Scientist: The target is a transposase from Bacteroidota: MSREEFINLPFHKKINTLYTEGTFVVGIRYYKHKINLYLLENEYVEVFYNHKHDKIDKIDFLPRDHSRMKFYLDQIKLA

The starting antibody Fv, numbered sequentially along each chain, is: VH: QVQLVQSGAEVKKPGASVKVSCKAFGYNFLDLPRHWVRQAPGQGLEWVGWISPDDGETNYAQKFQGRVTMTRDTSISTAYMELSRLRSDDTAVYYCARNSIENQQLGIWGQGTMVTVSS VL: DIQMTQSPSSVSASVGDRVTIACRASESIGISRNWYQQRPGKAPQLLIYALSNLASGVPSRFSGSGSGTDFTLTINSLQPEDFATYYCQQKRKGRITFGGGTKLEIK

Structure prediction before any mutation:
């Protein structure tokens, strides 16, 4: 599935696609969310999980040069 | 509460088919795929496949390709797994499972459906 | 499909013991490494995901670790409720494979 195809999916289809085709990489805590990083094809996708409501609030692509990538890489080394 | 409730036990003869149901409660049925996992008596877990309830897309383990059909009825939030040309070694408990919303892993399981294949 | 070799196939231990269960995947690229617990007569339950993360409600006596194709589950201070069968599991490109299982018997 291409990046453009994924972006244009309805929200629930994005969730289905990530949970069938994506690979969990690492998670971090971020205020009221747990941000789970997934690899989908060659793209990184952030999933914002809301603990209080047990739901996903948003899904964003994470560019490889994004400053948050360092935080994720540090989490992998510490594991 | 999120819950998966499966149909009751089945006794079948070799060569027949069986269709097990899995009804979802407490969440939007379309949001998450439904997995099927079986376990023969005294044996390990064996993944059968998944169905995406939204569009009906399926992915089957190679062992079951050609004998398993997964379907759903979105109007009653129910997924189905049908296994044809039954053999005695298909005797197993068949589980449906859903991914945890928090993570990708199978965190919600049905109670299991015993399918016995005997002549 | 990827093969999962799990050892030992069974283990007998006493309450309070430390038990370690091992799993080896035939390949590791893009693989989630998870552990499930199954008590007799019950459906499996997620125990550990992505190598070392405890699922919600799992006691801290459970831990996971590993590198490459090898990973382990450790139970510190074994409790009577830990009598169960444990399965390693991995996922690659939407396809799931379970290990053969380890039956833990408490003496």
């Amino acid at each position: 599935m291409s990046r453009e195809e994924f972006i244009n999916l309805p929200f629930h289809k994005k969730i289905n696609t990530l949970y069938t085709e994506g690979t969990f990489v690492v998670g971090i805590r971020y205020y009221k969310h747990k941000i789970n990083l997934y690899l989908l094809e060659n793209e990184y996708v952030e999933v914002f999980y809301n603990h209080k409501h047990d739901k996903i609030d948003k899904i964003d692509f994470l560019p490889r040069d994004h400053s948050r990538m360092k935080f994720y890489l540090d989490q992998i080394k510490l594991a | 509460q999120v819950q998966l409730v499966q149909s009751g036990a089945e006794v079948k003869k070799p060569g027949a088919s069986v269709k097990v149901s899995c009804k979802a409660f407490g969440y939007n049925f379309l949001d998450l795929p439904r997995h099927w996992v079986r376990q023969a008596p005294g044996q390990g877990l064996e993944w059968v496949g998944w169905i995406s309830p939204d569009d009906g897309e399926t992915n089957y383990a190679q062992k079951f390709q050609g004998r398993v059909t997964m379907t759903r009825d979105t109007s009653i939030s129910t997924a189905y797994m049908e296994l044809s040309r039954l053999r005695s070694d298909d005797t197993a408990v068949y589980y449906c499972a859903r991914n945890s919303i928090e993570n990708q892993q199978l965190g919600i399981w049905g109670q299991g459906t015993m399918v016995t294949v005997s002549s | 499909d990827i093969q999962m070799t799990q050892s030992p196939s069974s283990v007998s231990a006493s309450v309070g013991d430390r038990v370690t269960i091992a799993c080896r995947a035939s390949e590791s690229i893009g693989i989630s490494r998870n552990w499930y617990q199954q008590r007799p007569g019950k459906a499996p339950q997620l125990l550990i995901y992505a190598l070392s993360n405890l699922a919600s409600g799992v006691p801290s006596r459970f831990s996971g670790s590993g590198s490459g194709t090898d990973f382990t589950l450790t139970i510190n201070s074994l409790q009577p409720e830990d009598f169960a069968t444990y399965y390693c599991q991995q996922k690659r490109k939407g396809r799931i494979t379970f290990g053969g299982g380890t039956k833990l018997e408490i003496k």

Colleague: All structures and binding outcomes here are computational predictions, not measurements.

Scientist: What does VH I101L do? In CDR-H3, Ile101 rests against target Tyr49, Lys55 and Ile56, and its backbone hydrogen-bonds to target Tyr19.

Colleague: This design is predicted to bind better and becomes the baseline. Leucine keeps the contacts with Tyr49 and Ile56 but loses Lys55 and the hydrogen bond. Branching farther from the backbone may suit this hydrophobic patch, though the contacts alone don't explain the gain.

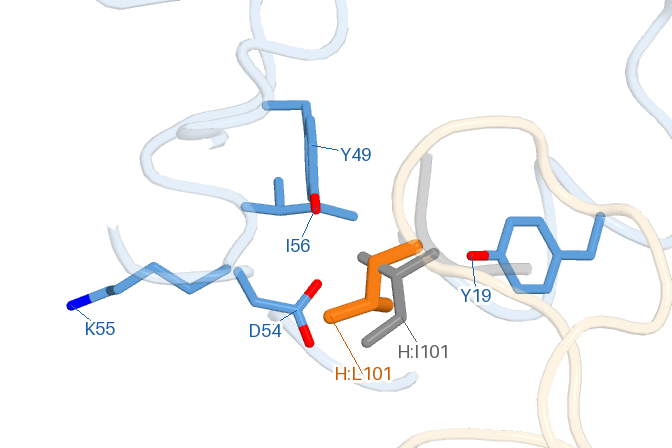
VH I101L near target Tyr19, Tyr49, Lys55 and Ile56, with the old side chain gray, the new one orange and target residues blue. Throughout, dashed lines are the polar contacts of just the one model drawn; the text goes by what most predictions agree on, which may be fewer bonds.

Scientist: Next door, VH Ser100 only grazes target Tyr19. How about S100R?

Colleague: It ranks about the same, so serine stays. Arginine finds no stable partner. VH His35 and VL Lys91 gain packing against target Tyr19, while VH Leu32 and Gln104 lose theirs, so the rearrangements may cancel out.

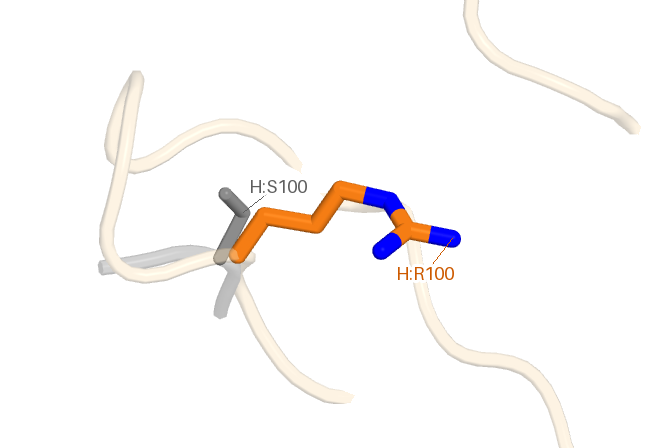
VH S100R, with no target residue near enough to show.

Scientist: What about VH S52D with VH Q104L? Ser52 in CDR-H2 brushes target Asn16, while Gln104 in CDR-H3 lies against target Tyr19 and Tyr38, hydrogen-bonding to the latter.

Colleague: The pair is predicted to strengthen binding, and both join the baseline. Asp52 forms a salt bridge with target Lys13, and Leu104 keeps the Tyr38 contact without the hydrogen bond. VH His35 and VL Lys91 settle against target Tyr19, while VH Leu32 trades it for target Ile15. Either charge pairing or nonpolar packing could account for the gain.

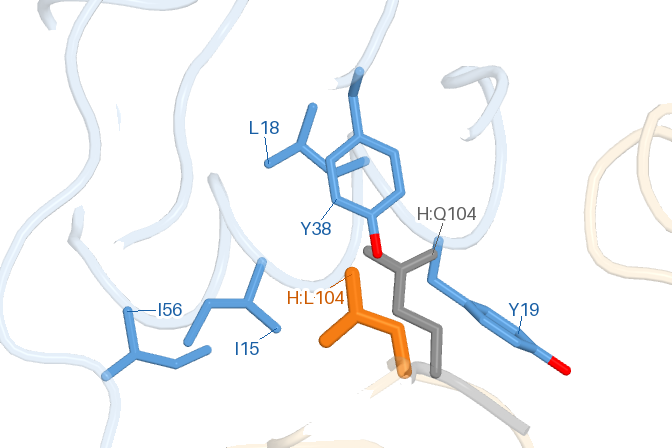
VH Q104L among target Ile15, Leu18, Tyr19, Tyr38 and Ile56.

Scientist: In CDR-L2, VL Asn53 sits against target Phe24. What happens with N53P?

Colleague: Predicted binding is essentially unchanged, and the baseline stands. Proline only skims the ring, which suggests that close contact from this position is dispensable.

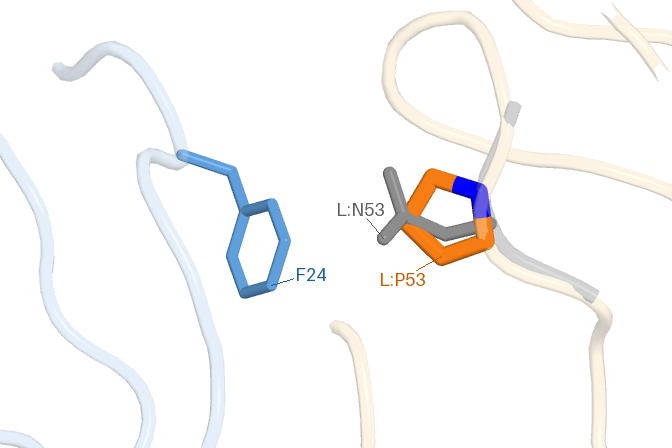
VL N53P beside target Phe24.

Scientist: Suppose VH L104V comes with VL K91W. Leu104 contacts target Tyr38, and Lys91 in CDR-L3 lies along target Tyr19 and hydrogen-bonds to its backbone.

Colleague: That design is predicted to bind far worse, so neither is kept. Valine touches Tyr19 and Tyr38, but tryptophan loses the hydrogen bond and hardly reaches Tyr19. The binder shifts, and VH His35 also loses Tyr19. A bulky ring may fit poorly where the slender lysine reaches the backbone, although the shorter valine could share the blame.

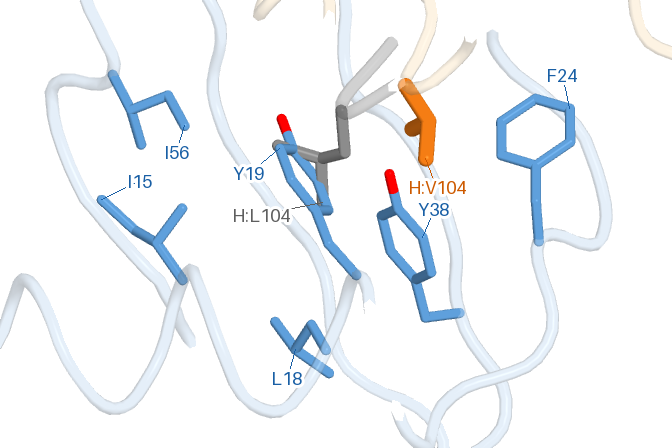
VH L104V with target Ile15, Leu18, Tyr19 and Tyr38.

Scientist: And VH N99D with VL I96T? Asn99 in CDR-H3 leans on target Tyr19, which Ile96 in CDR-L3 touches only lightly.

Colleague: Together they are predicted to be very damaging, and both are dropped. Asp99 still meets Tyr19, but Thr96 has no lasting contact. Despite new contacts elsewhere, VL Lys91 loses its hydrogen bond to the Tyr19 backbone. Burying a charge beside the ring may be costly, as may thinning its nonpolar surroundings, and this design can't separate the two.

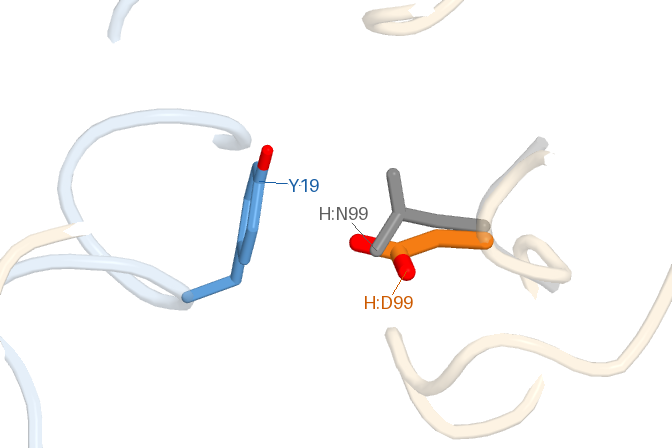
VH N99D next to target Tyr19.

Scientist: VH Glu102 in CDR-H3 makes a salt bridge with target Lys34, a backbone hydrogen bond to target Asn36 and a contact with target Tyr49. How does E102Q fare?

Colleague: It is predicted to be tolerated, without a gain, so glutamate remains. The neutral glutamine gives up the salt bridge and preserves the rest. The charge pair seems to add little, perhaps because water competes for both partners.

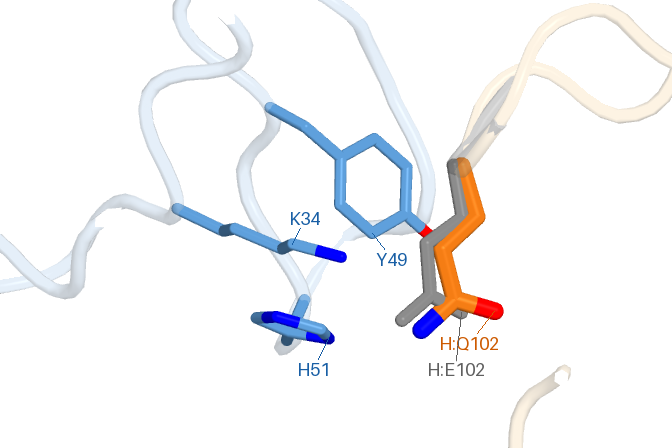
VH E102Q near target Lys34, Tyr49 and His51.

Scientist: In CDR-H1, what about VH D31A and P33N? Asp31 grazes target His12, and Pro33 rests on target Asn16.

Colleague: The design ranks level with the baseline and isn't adopted. Ala31 stays marginal, while Asn33 keeps the Asn16 contact and adds a hydrogen bond. That bond may merely replace ones the amides would make with water.

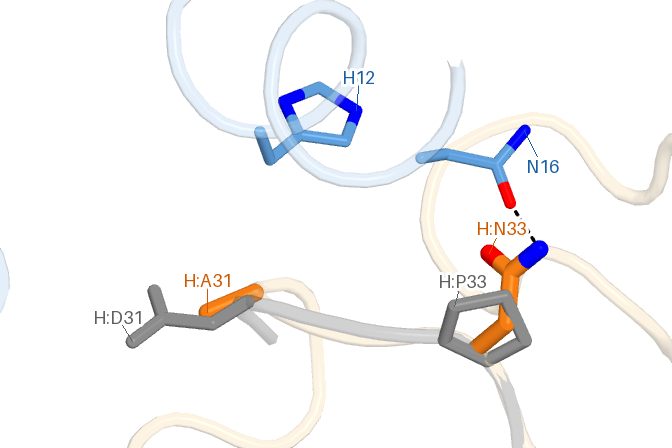
VH D31A and P33N with target His12 and Asn16.

Scientist: Take VH D54Y with VH E102S. Asp54 in CDR-H2 touches and hydrogen-bonds to target His12, and Glu102 engages target Lys34, Asn36 and Tyr49.

Colleague: There is little predicted change, so neither carries forward. Tyr54 loses the hydrogen bond but spreads across target Pro10, His12 and Lys13. Ser102 loses the salt bridge while keeping the backbone bond and the Tyr49 contact. Added packing may offset the polar losses, and position 102 again appears not to need its charge.

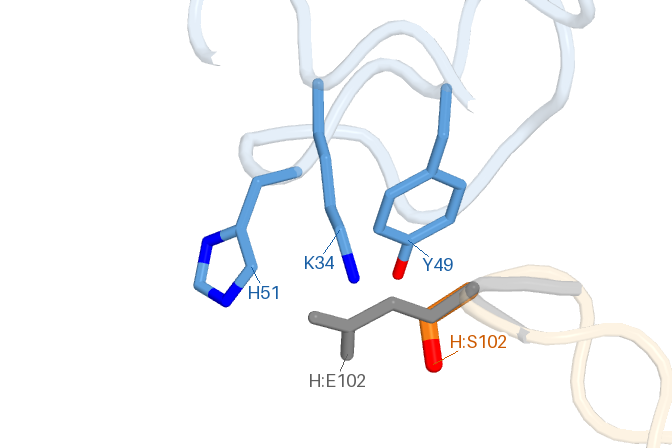
VH E102S beside target Lys34, Tyr49 and His51.

Scientist: VH Asp52 pairs with target Lys13. What does D52L do?

Colleague: The mutation is predicted to be neutral, and aspartate stays. Leucine lies against target His12, Lys13 and Asn16, so packing apparently can stand in for the salt bridge here.

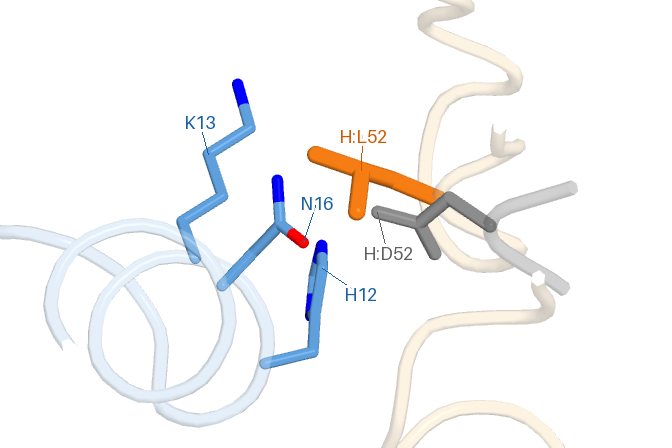
VH D52L with target His12, Lys13 and Asn16.

Scientist: How about VH L30T with VH L104F? Leu30 in CDR-H1 just reaches target His12, and Leu104 sits on target Tyr38.

Colleague: They rank about even with the baseline, which is retained. Thr30 remains peripheral, while Phe104 reaches target Ile15, Leu18, Tyr38, Val47 and Ile56. This hydrophobic patch seems to have room for a ring, but the contacts don't explain why broader packing brings no net benefit.

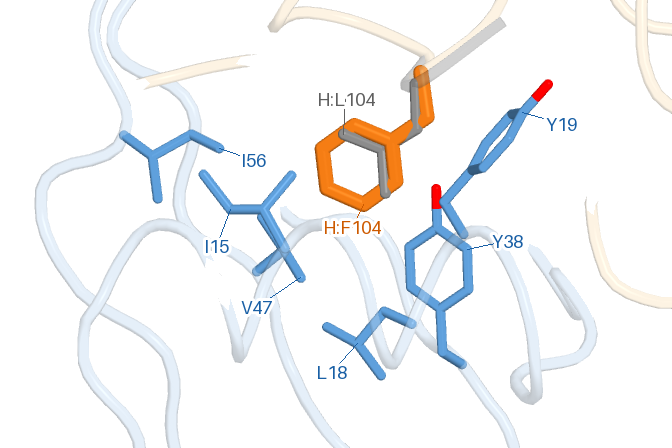
VH L104F among target Ile15, Leu18, Tyr38, Val47 and Ile56.

Scientist: VL Ile31 in CDR-L1 brushes target Thr23. What comes of I31P?

Colleague: It is predicted to bind about as well, so isoleucine is kept. Proline sits more firmly against Thr23, but that contact is probably too small to matter.

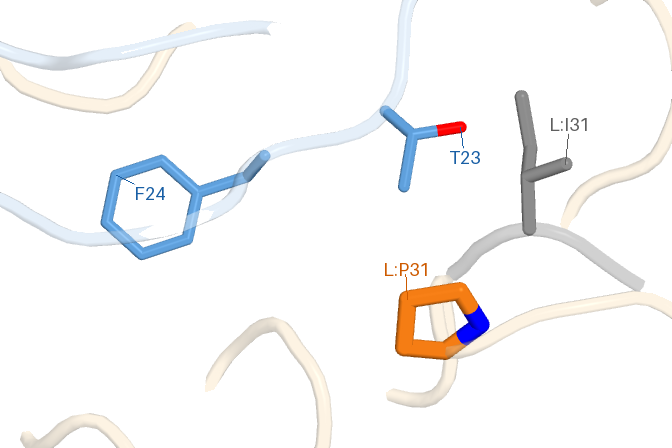
VL I31P near target Thr23 and Phe24, with the old binder overlaid on the new pose.

Scientist: And VH L30F with VH L106I? Leu30 skims target His12, and Leu106 in CDR-H3 skims target Tyr19.

Colleague: The ranking hardly moves, and both leucines stay. Phe30 still only grazes His12, and Ile106 makes no consistent contact. Both positions probably lie too far out for these swaps to count.

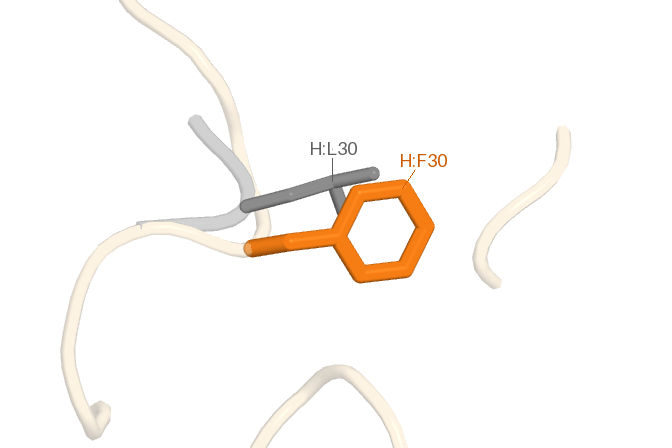
VH L30F, with no target residue within drawing range.

Scientist: What about VH N99I with VH Q105E? In CDR-H3, Asn99 lies against target Tyr19, while Gln105 scarcely meets it.

Colleague: This combination is predicted to be advantageous and becomes the baseline. Ile99 rests against Tyr19, Glu105 stays marginal, and the backbone of VH Asn103 gains a hydrogen bond to target Tyr38. A nonpolar side chain plausibly suits the Tyr19 ring better than asparagine or aspartate, but Glu105 could also help by influencing the loop's shape.

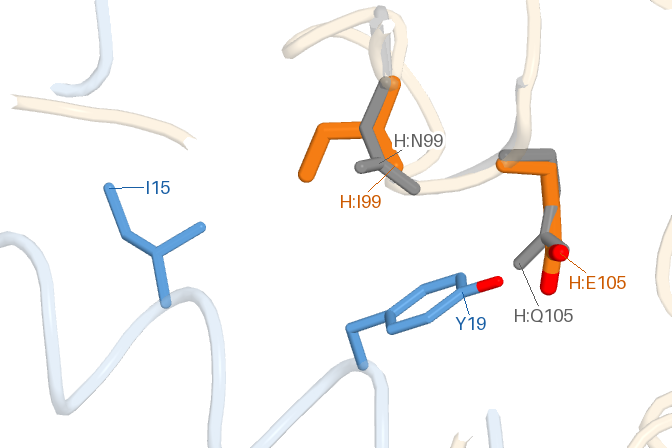
VH N99I and Q105E near target Ile15 and Tyr19.

Scientist: How does VH H35K do with VL I96L? His35 in CDR-H1 contacts target Tyr19, and Ile96 lightly touches it.

Colleague: The pair is predicted to be tolerated but no better, leaving the baseline unchanged. Lys35 keeps the Tyr19 contact and hydrogen-bonds to target Asn16, while Leu96 remains at the fringe. Lysine's long carbon chain may substitute for the histidine ring.

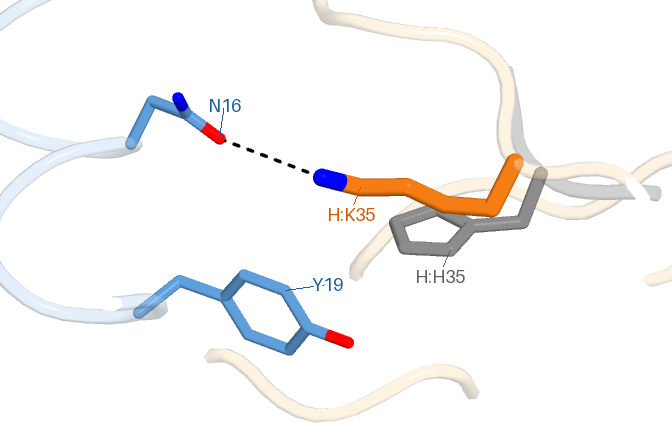
VH H35K beside target Asn16 and Tyr19.

Scientist: Which design is best overall?

Colleague: The one carrying VH S52D, N99I, I101L, Q104L and Q105E, with VL unchanged. It ranks far better than the start, and its interface is predicted with confidence: VH: QVQLVQSGAEVKKPGASVKVSCKAFGYNFLDLPRHWVRQAPGQGLEWVGWIDPDDGETNYAQKFQGRVTMTRDTSISTAYMELSRLRSDDTAVYYCARISLENLELGIWGQGTMVTVSS VL: DIQMTQSPSSVSASVGDRVTIACRASESIGISRNWYQQRPGKAPQLLIYALSNLASGVPSRFSGSGSGTDFTLTINSLQPEDFATYYCQQKRKGRITFGGGTKLEIK

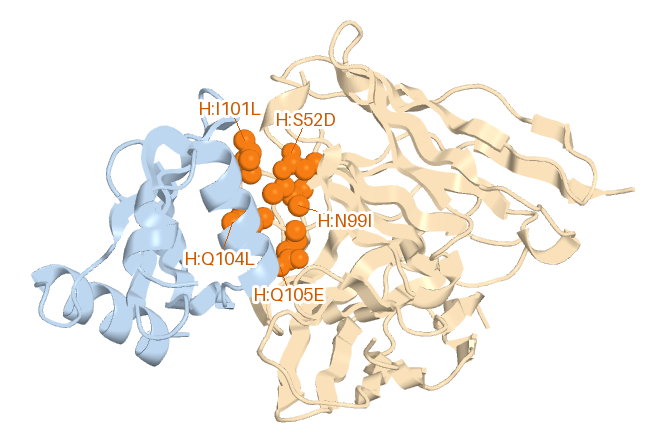
The final complex, with the target pale blue, the binder pale orange and mutated side chains as orange spheres.

Scientist: So what does this target want from a binder?

Colleague: The predictions favor nonpolar CDR-H3 side chains on the target's tyrosines: VH Ile99 on Tyr19, VH Leu101 on Tyr49 and nearby Ile56, and VH Leu104 on Tyr38, where phenylalanine also fits. Only the Leu101 gain is isolated by a single mutation. Target Tyr19 is also flanked by VH His35 and VL Lys91, while VL Tyr49 and Ala50 cover target Phe24.

The favored design hydrogen-bonds from VL Lys91 to the target Tyr19 backbone, and from the CDR-H3 backbone to target Asn36 and Tyr38. Its salt bridges look replaceable, since VH position 52 accepts leucine and VH position 102 accepts glutamine.

The main caution concerns the surroundings of target Tyr19. Both designs predicted to bind far worse lose the hydrogen bond to its backbone. Although each involves paired mutations, they argue against a bulky ring at VL 91 with a smaller residue at VH 104, and against an acid at VH 99 with a polar residue at VL 96.